# Fitting an antibody to a Coriobacteriaceae ATPase domain

A tyrosine sits on one of the target's helices, with leucine and isoleucine a turn away and acidic side chains nearby. The target is a histidine kinase/HSP90-like ATPase domain-containing protein from Coriobacteriaceae, and the binder is an antibody Fv. All structures and binding outcomes here are computed predictions, with none measured in an experiment.

Target sequence: MTNSCPVCLTVQADPSFARLVRMTASNVAMLSSMSVDRIEDIRMAAEEAFIYACSTEPGADLSISFDVDSEHVGMTFELGDVAFAEPSEEDPTSAYVDLILGAVCDSYEKREDPATLVLMLKADV

Starting design: VH: QVQLVQSGAEVKKPGSSVKVSCKASGYIGKLDIISWVRQAPGQGLEWIGGIALDIGLTNYNAKFQGRVTITVDKSTTTAYMELSSLRSEDTAVYFCARSNLLPKIPGLDVWGQGTTVTVSS VL: DIQMTQSPSSLSASVGDRVTITCKASQSIFERLAWYQQKPGKAPKFLIYAASKLVSGVPDRFSGSGSGTDFTLTISSLQPEDFATYFCQQNYSPRLTFGQGTKLEIK

This is the structural model for those sequences.
């Protein structure tokens, strides 16, 4: 397998990098045919996924891969050797994240072994 | 544009319950949330809980868990907040307010007029 | 739960003054902070979202800044209608919390 991805970002799962992540997502989305409103959706999805990663494994290395063409933007957040938390009455956060990402993304998948968030958004044309 | 209209003032005895309504009019977004916020006389704002109008998903402040129930009637787009085992310290103005889980403008952007609940013996 | 601490609790100022109100979160909330203005007997009015962005129709003498745990609301030149109580509120967690409020009074 080739070691290429069009844009790859490795950061610590730390709030100080949130702006970098959402700016990168916005700039990648500008390589597609996305409308301004859809680019905003991509930025919000990227930030929501990043915040979730920060809550799941704070301070860990986080690899974010961006895949883009004229009609699609894909974002893959590799969280590493962790398990996704089950939602609970005391902490409903993951249920809200799933609801948000499921609504904004055309597909949203949580993979395990290793824990990975996979998001895809289509252009609104 | 959304407007929130609440039910009228209530006077209650300690130990009883109160149920306040919040009717939403206008367009309701897919991920709209109605939150309940109270304010005791001369005090700050305290979030009680909220409900996603479309799917009925609830979320409560731990302080009120066990005493509060938030529900929605989707046919009338009306949220309800019921607070039980009332005490004098529950005397407050109760507001409902709207937000959206995926907002272009995140925050409580529309507020009801408030419902005064007085708990006295 | 995320505790929001505002300071000062109250302050007195004159028309034309520059005023700064601070809000501190007990943990990082990124930029997920809103500011509200409330006048006596009224519901709160939404002023600022995402820490620094003005809600449509809010005068540009209002500004917000900060990220992480430390946030400020600034009014660059007070007007008579600005005397009110101001609240910060985090929306990072689904369990929303408000600061205790800052009462801005005319001197």
């Amino acid at each position: 397998m080739t070691n290429s991805c069009p844009v790859c970002l490795t950061v610590q799962a730390d709030p100080s990098f949130a702006r970098l992540v959402r700016m990168t997502a916005s700039n990648v989305a500008m390589l597609s045919s996305m409308s301004v409103d859809r680019i905003e959706d991509i930025r919000m999805a990227a930030e929501e996924a990043f915040i979730y990663a920060c809550s799941t494994e704070p301070g860990a290395d986080l690899s974010i891969s961006f895949d883009v063409d004229s009609e699609h933007v894909g974002m893959t957040f590799e969280l590493g050797d962790v398990a996704f938390a089950e939602p609970s009455e005391e902490d409903p956060t993951s249920a809200y994240v799933d609801l948000i990402l499921g609504a904004v993304c055309d597909s949203y998948e949580k993979r395990e072994d290793p824990a990975t968030l996979v998001l895809m958004l289509k252009a609104d044309v | 544009q959304v407007q929130l209209v609440q039910s009228g003032a209530e006077v209650k005895k300690p130990g009883s319950s109160v149920k306040v309504s919040c009717k939403a009019s206008g367009y309701i977004g897919k991920l709209d949330i109605i939150s309940w916020v109270r304010q005791a006389p001369g005090q700050g704002l305290e979030w009680i809980g909220g409900i996603a109008l479309d799917i009925g998903l609830t979320n409560y402040n731990a302080k009120f868990q066990g005493r509060v129930t938030i529900t929605v009637d989707k046919s009338t787009t009306t949220a309800y907040m019921e607070l039980s085992s009332l005490r004098s310290e529950d005397t407050a103005v109760y507001f409902c307010a709207r937000s959206n889980l995926l907002p272009k403008i995140p925050g409580l952007d529309v507020w009801g007029q408030g419902t005064t609940v007085t708990v006295s013996s | 739960d995320i505790q929001m601490t505002q300071s000062p609790s109250s302050l007195s100022a004159s028309v034309g003054d520059r005023v700064t109100i601070t809000c501190k979160a007990s943990q990082s909330i990124f930029e997920r902070l809103a500011w509200y203005q409330q006048k006596p007997g009224k519901a709160p009015k939404f002023l600022i979202y995402a820490a620094s962005k003005l809600v449509s129709g809010v005068p540009d003498r209002f500004s917000g800044s900060g990220s992480g745990t430390d946030f400020t609301l600034t009014i660059s030149s007070l007007q008579p209608e600005d005397f009110a109580t101001y609240f910060c509120q985090q929306n990072y967690s689904p369990r929303l919390t408000f600061g205790q409020g800052t009462k801005l009074e005319i001197k």

Residues are numbered sequentially along each chain, not by an antibody convention. Binder residues are marked heavy-chain or light-chain, and unmarked residues belong to the target. Each design is built on and compared with the baseline, the best design so far.

## Light-chain Y92L

Is light-chain Y92L a predicted upgrade or downgrade for binding?

Prediction: An upgrade. Tyrosine and leucine both rest against target I51 from this CDR-L3 position, so the smaller aliphatic side chain may simply fit better. Among other shifts, light-chain R32 leaves I51 and adds a salt bridge to E47, while heavy-chain L102 replaces heavy-chain L31 against A103. This design becomes the baseline.

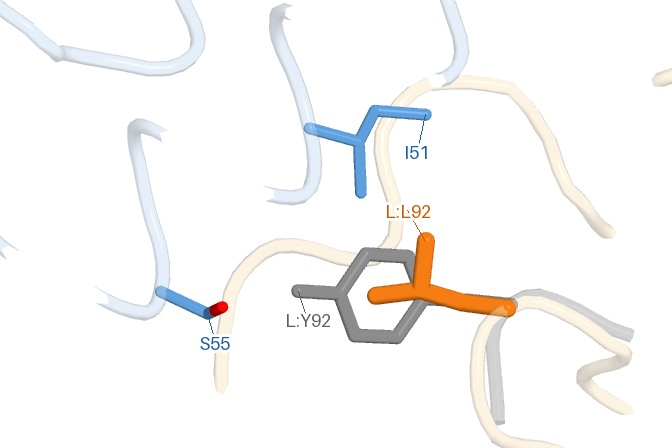
Light-chain Y92L beside target I51 and S55, with the old side chain gray, the new one orange and target residues blue. Throughout, dashed lines are the polar contacts of just the one model drawn; the text follows the consensus of the predictions, so the two can differ.

## Light-chain R32K and P94T

Is modelled binding better, worse or the same with light-chain R32K and P94T?

Prediction: Far worse. The CDR-L1 arginine pairs with both E47 and E48, whereas lysine, with its more compact charged group, reaches only E47. In CDR-L3, threonine keeps proline's contact with Y96 but may loosen the loop. Either substitution could be responsible, and neither is kept.

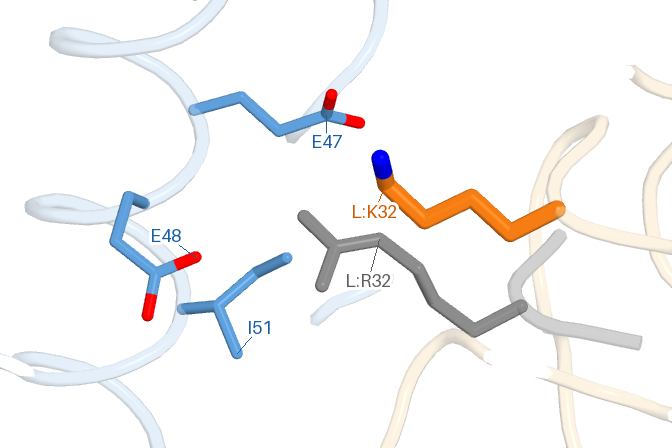
Light-chain R32K with target E47, E48 and I51.

## Heavy-chain K104G and light-chain R95K

Do heavy-chain K104G and light-chain R95K amount to a gain, a loss or a neutral change in predicted binding?

Prediction: A gain. The CDR-H3 lysine only grazes D41 in the baseline, so glycine, which makes no lasting contact, gives up little. In CDR-L3, arginine hydrogen-bonds to the backbone of E90, while its lysine replacement bonds to that of E89 and lies against E90 and P92. Heavy-chain P103 also meets M44. Both substitutions enter the baseline, though this comparison cannot divide the credit.

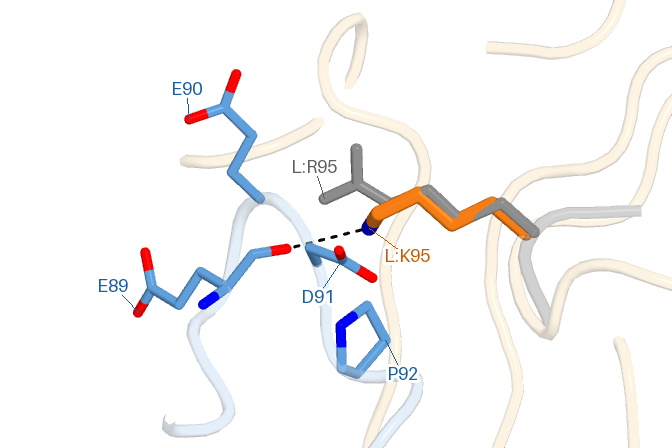
Light-chain R95K with target E89, E90, D91 and P92.

## Heavy-chain G104K

Is heavy-chain G104K expected to retain less affinity than the baseline?

Prediction: No, about the same. Where glycine has no stable partner, the restored lysine forms a salt bridge with D41 and leans on M44. The cost of ordering and desolvating it may cancel those benefits. This points to light-chain R95K as the source of the previous gain. The baseline keeps glycine.

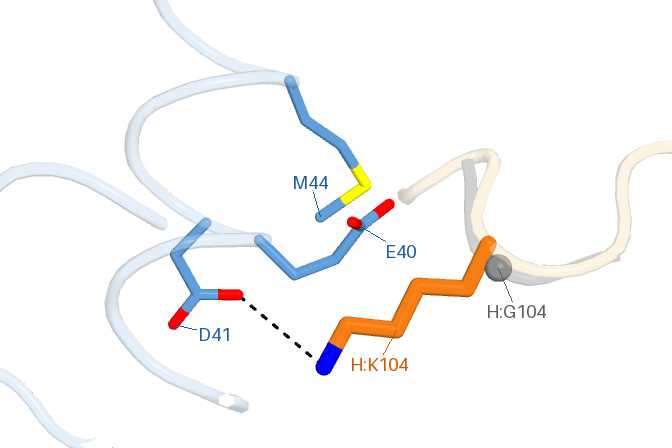
Heavy-chain G104K with target E40, D41 and M44.

## Heavy-chain L108M

Does heavy-chain L108M upgrade or downgrade computed binding?

Prediction: Neither; it is a sideways move. Neither leucine nor methionine engages the target consistently from this CDR-H3 position, which probably explains the tolerance. Leucine stays.

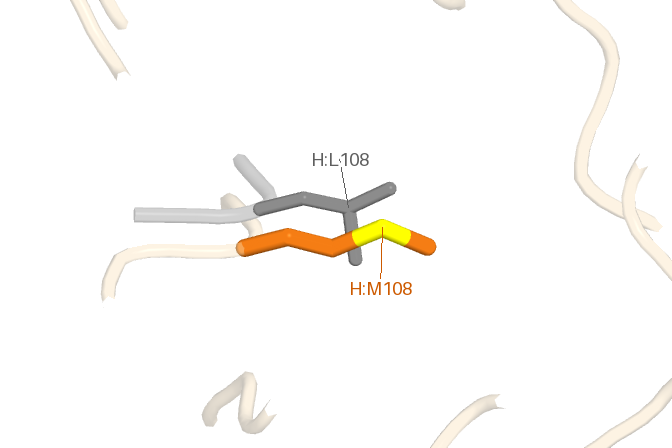
Heavy-chain L108M, with no target residue near enough to draw.

## Heavy-chain A52Y

Should heavy-chain A52Y be expected to bind better than, worse than or the same as the baseline?

Prediction: Far worse. The CDR-H2 alanine just brushes L99. Tyrosine makes fuller contact there, but heavy-chain L57 loses its hold on Y96. The large ring plausibly disrupts the neighboring packing, and alanine is retained.

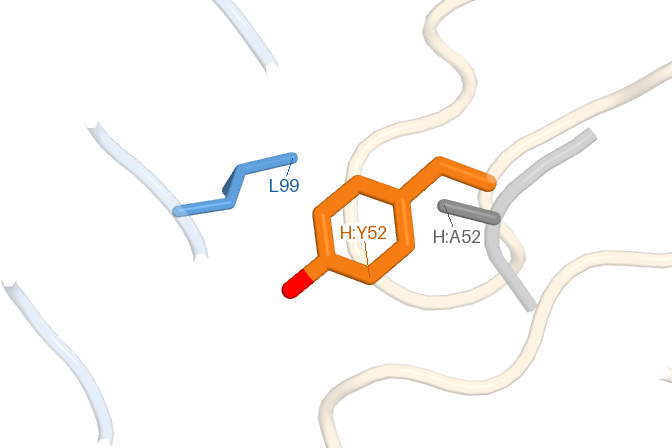
Heavy-chain A52Y with target L99.

## Heavy-chain I33L and L57N

Which label fits the modelled binding of heavy-chain I33L with L57N: gain, loss or neutral?

Prediction: A large loss. The new CDR-H1 leucine meets Y96 more fully than isoleucine does, but the CDR-H2 asparagine scarcely reaches that residue. Light-chain K95 also loses its bond to the E89 backbone. Replacing a hydrophobic partner of Y96 with a polar amide is a likely cause, although the two effects are not separated. Both substitutions are dropped.

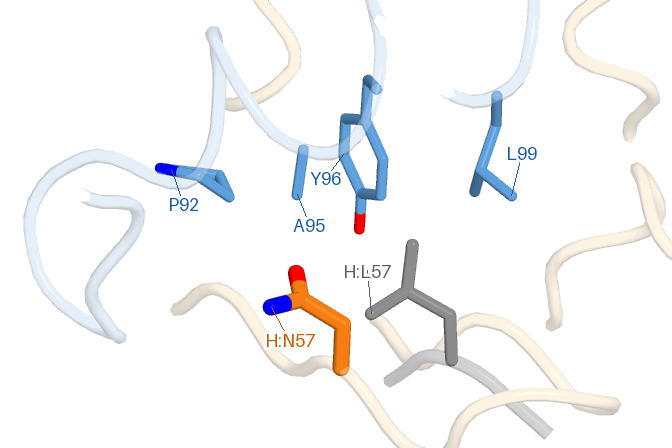
Heavy-chain L57N with target P92, A95, Y96 and L99.

## Light-chain L92F

Does light-chain L92F retain less predicted affinity than the baseline?

Prediction: Yes, it retains less. Phenylalanine sits against I51 just as leucine does, so the contacts alone do not explain the decline. Since tyrosine also trails leucine here, the space seems less suited to an aromatic ring, with or without a hydroxyl. Leucine remains.

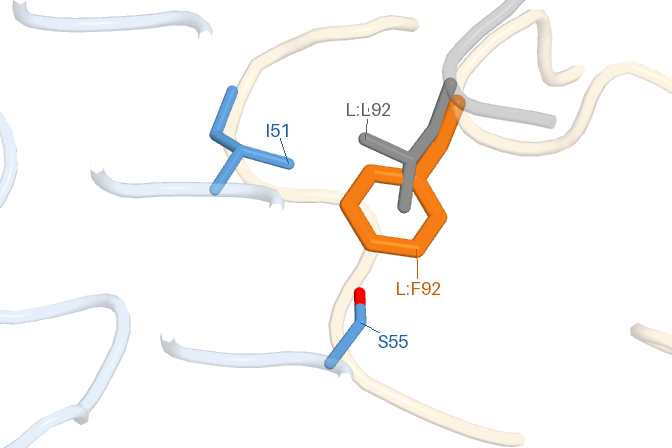
Light-chain L92F with target I51 and S55.

## Heavy-chain L57E and light-chain K95R

For predicted binding, is heavy-chain L57E with light-chain K95R an upgrade or a downgrade?

Prediction: A downgrade. Glutamate gives up leucine's contact with Y96 and brings negative charge toward an already acidic site. Arginine preserves lysine's bond to the E89 backbone and its contact with P92, but lies along E89 instead of E90. Both substitutions may contribute, and the baseline stands.

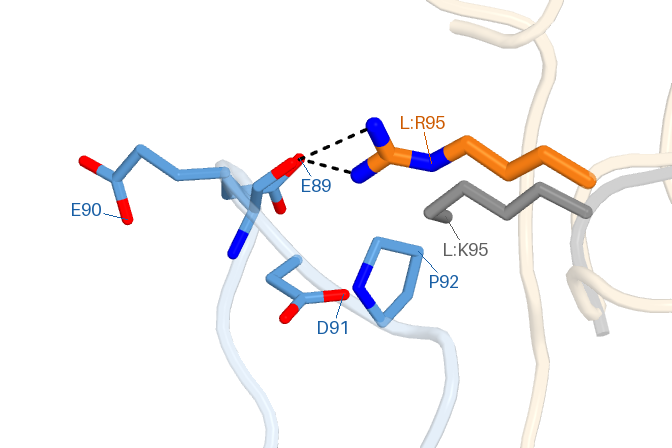
Light-chain K95R with target E89, E90, D91 and P92.

## Heavy-chain P103Y and light-chain L92F

With heavy-chain P103Y and light-chain L92F, is computed binding better, worse or the same?

Prediction: Worse. In CDR-H3, tyrosine contacts D41 where proline contacts M44. Phenylalanine still meets I51, but light-chain R32 loses its salt bridge to E47. Light-chain L92F is unfavorable alone, so the tyrosine cannot be assigned the blame. Neither is carried forward.

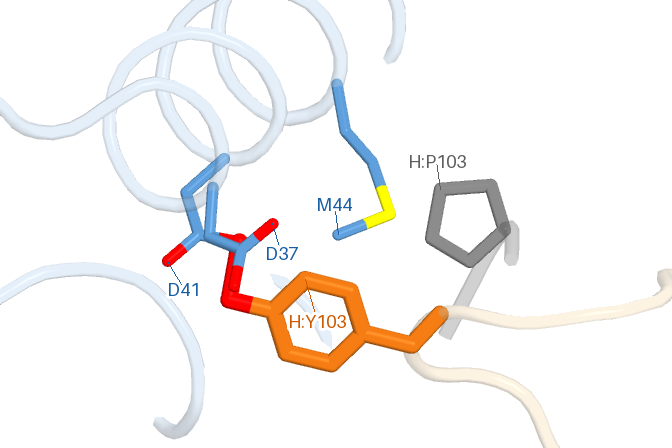
Heavy-chain P103Y with target D37, D41 and M44, the old binder overlaid on the new pose.

## Heavy-chain N59F and light-chain L92Y

Is heavy-chain N59F with light-chain L92Y a gain, a loss or neutral for predicted binding?

Prediction: A large loss. The CDR-H2 asparagine lies against Y96, whereas phenylalanine meets P92. Heavy-chain L57 also separates from Y96, and light-chain K95 from E90. The light-chain tyrosine keeps the I51 contact but reverses an earlier improvement, and added bulk in CDR-H2 may compound that cost. The baseline is unchanged.

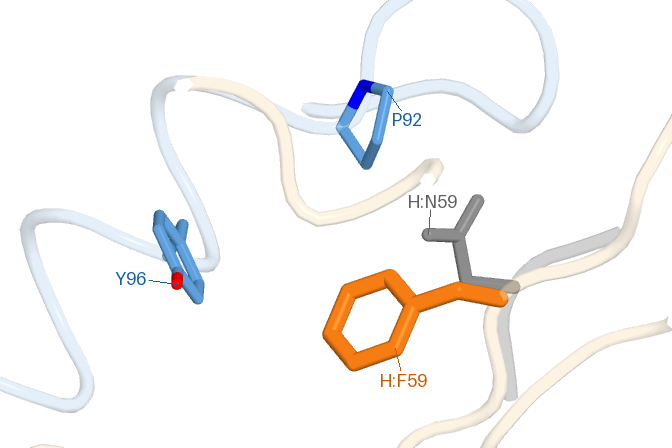
Heavy-chain N59F with target P92 and Y96.

## Heavy-chain L57V

Does modelled affinity fall below the baseline with heavy-chain L57V?

Prediction: Yes, far below. Leucine settles against Y96, while valine, one carbon shorter, only skims Y96 and P92. As a lone substitution, this suggests that the position needs leucine's reach and shape as well as hydrophobicity. Leucine is kept.

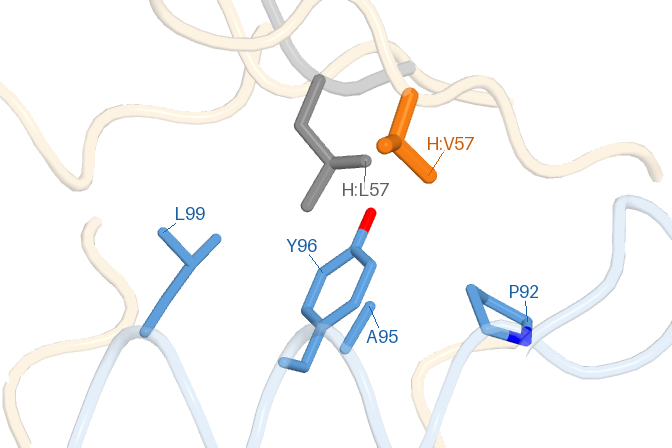
Heavy-chain L57V with target P92, A95, Y96 and L99.

## Light-chain P94V

Is light-chain P94V an upgrade or a downgrade in expected binding?

Prediction: A downgrade. Valine touches the same P92, T93 and Y96 as proline. However, light-chain K95 moves its backbone bond from E89 to E90 and loses its packing there, and light-chain E31 approaches the like charge of E47. Proline's ring may hold CDR-L3 in a more suitable shape, and it stays.

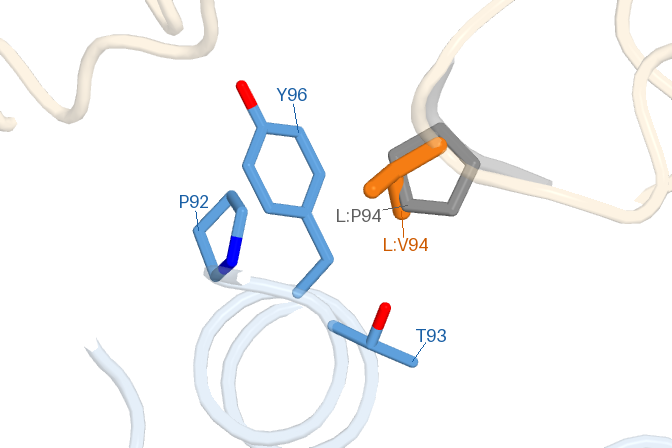
Light-chain P94V with target P92, T93 and Y96.

## Heavy-chain P103S and G104K

Do heavy-chain P103S and G104K leave predicted binding better, worse or the same?

Prediction: Better. Serine keeps only a trace of proline's contact with M44, while lysine, unlike glycine, lies along E40 and M44 and pairs with D41. Heavy-chain L102 gains I100 and takes over A103 from heavy-chain L31. Because the lysine alone is neutral, removing proline may let CDR-H3 settle more favorably, perhaps in cooperation with it. Both substitutions join the baseline.

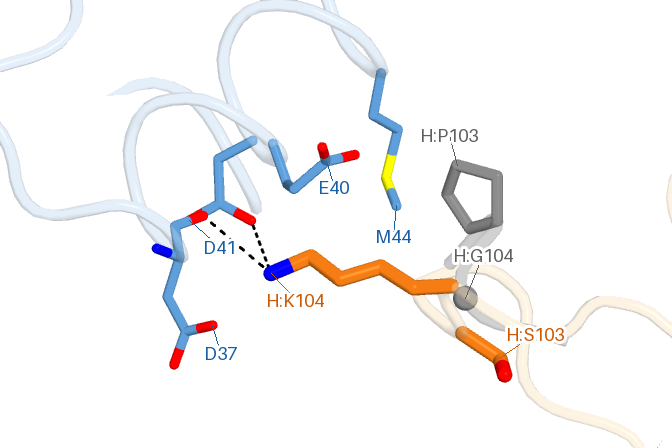
Heavy-chain P103S and G104K with target D37, E40, D41 and M44.

## Heavy-chain L102I and S103Y

Do heavy-chain L102I and S103Y count as a gain, a loss or neutral in computed binding?

Prediction: Neutral. Isoleucine keeps leucine's contacts with I100 and A103 and adds V104, while tyrosine, like serine, hardly meets M44. The extra packing brings no clear benefit, and serine itself appears dispensable in this pairing. Neither substitution is adopted.

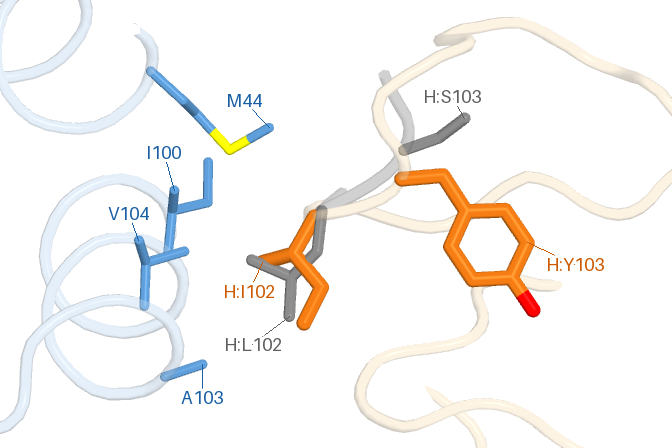
Heavy-chain L102I and S103Y with target M44, I100, A103 and V104.

## Heavy-chain L101M

Is heavy-chain L101M predicted to hold less affinity than the baseline?

Prediction: No, roughly the same. Methionine preserves this CDR-H3 leucine's contacts with Y96 and I100 and also reaches L99. Its greater flexibility may offset the added contact. The baseline retains leucine.

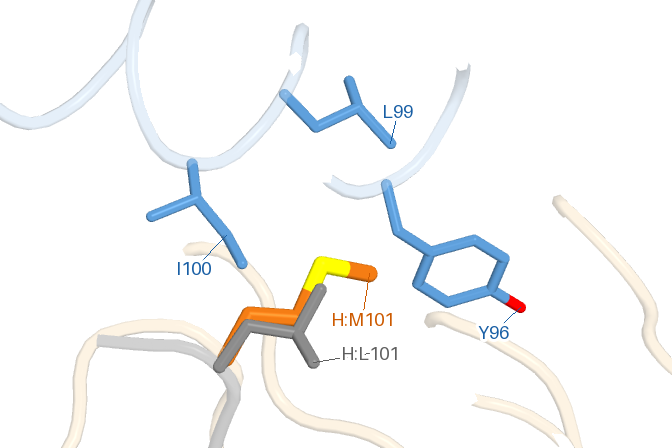
Heavy-chain L101M with target Y96, L99 and I100.

## What the target wants from a binder

The best design carries light-chain Y92L and R95K with heavy-chain P103S, and heavy-chain K104 is back as it began. Its predicted binding is far better than the starting design's, and its interface is modelled with confidence.

Final design: VH: QVQLVQSGAEVKKPGSSVKVSCKASGYIGKLDIISWVRQAPGQGLEWIGGIALDIGLTNYNAKFQGRVTITVDKSTTTAYMELSSLRSEDTAVYFCARSNLLSKIPGLDVWGQGTTVTVSS VL: DIQMTQSPSSLSASVGDRVTITCKASQSIFERLAWYQQKPGKAPKFLIYAASKLVSGVPDRFSGSGSGTDFTLTISSLQPEDFATYFCQQNLSPKLTFGQGTKLEIK

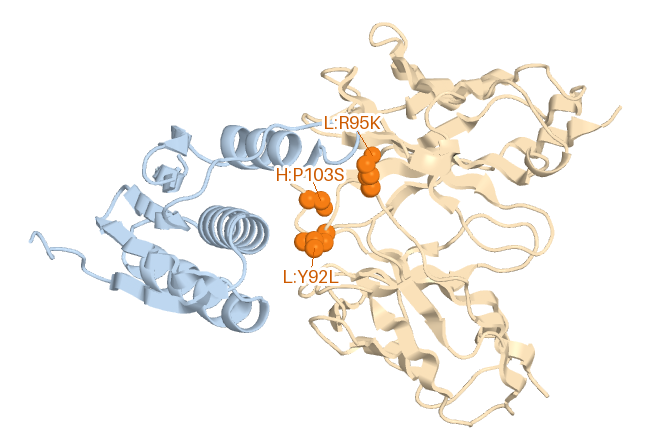
The whole final complex, with the target pale blue, the binder pale orange and side chains that differ from the start as orange spheres.

Along the target helix bearing Y96, L99, I100 and A103, the predictions favor hydrophobic side chains. Heavy-chain L57 appears especially demanding, whereas heavy-chain L101 and L102 tolerate the similar residues tried. Heavy-chain L31 and I55, never varied, cover L99.

Around I51, the predictions favor light-chain L92 over an aromatic ring. Light-chain F30, also unvaried, spans P15, A18, F50, I51 and C54. The modelled polar contacts pair light-chain R32 with E47 and E48, light-chain E31 with R22, and light-chain K95 with the E89 backbone. Proline is preferred at light-chain position 94, while heavy-chain S103 with K104 outperforms proline with glycine.

The predictions argue against shorter or polar side chains at heavy-chain position 57, a bulky ring at heavy-chain position 52, and aromatics at light-chain position 92. They favor preserving the fit around Y96 over simply adding contacts.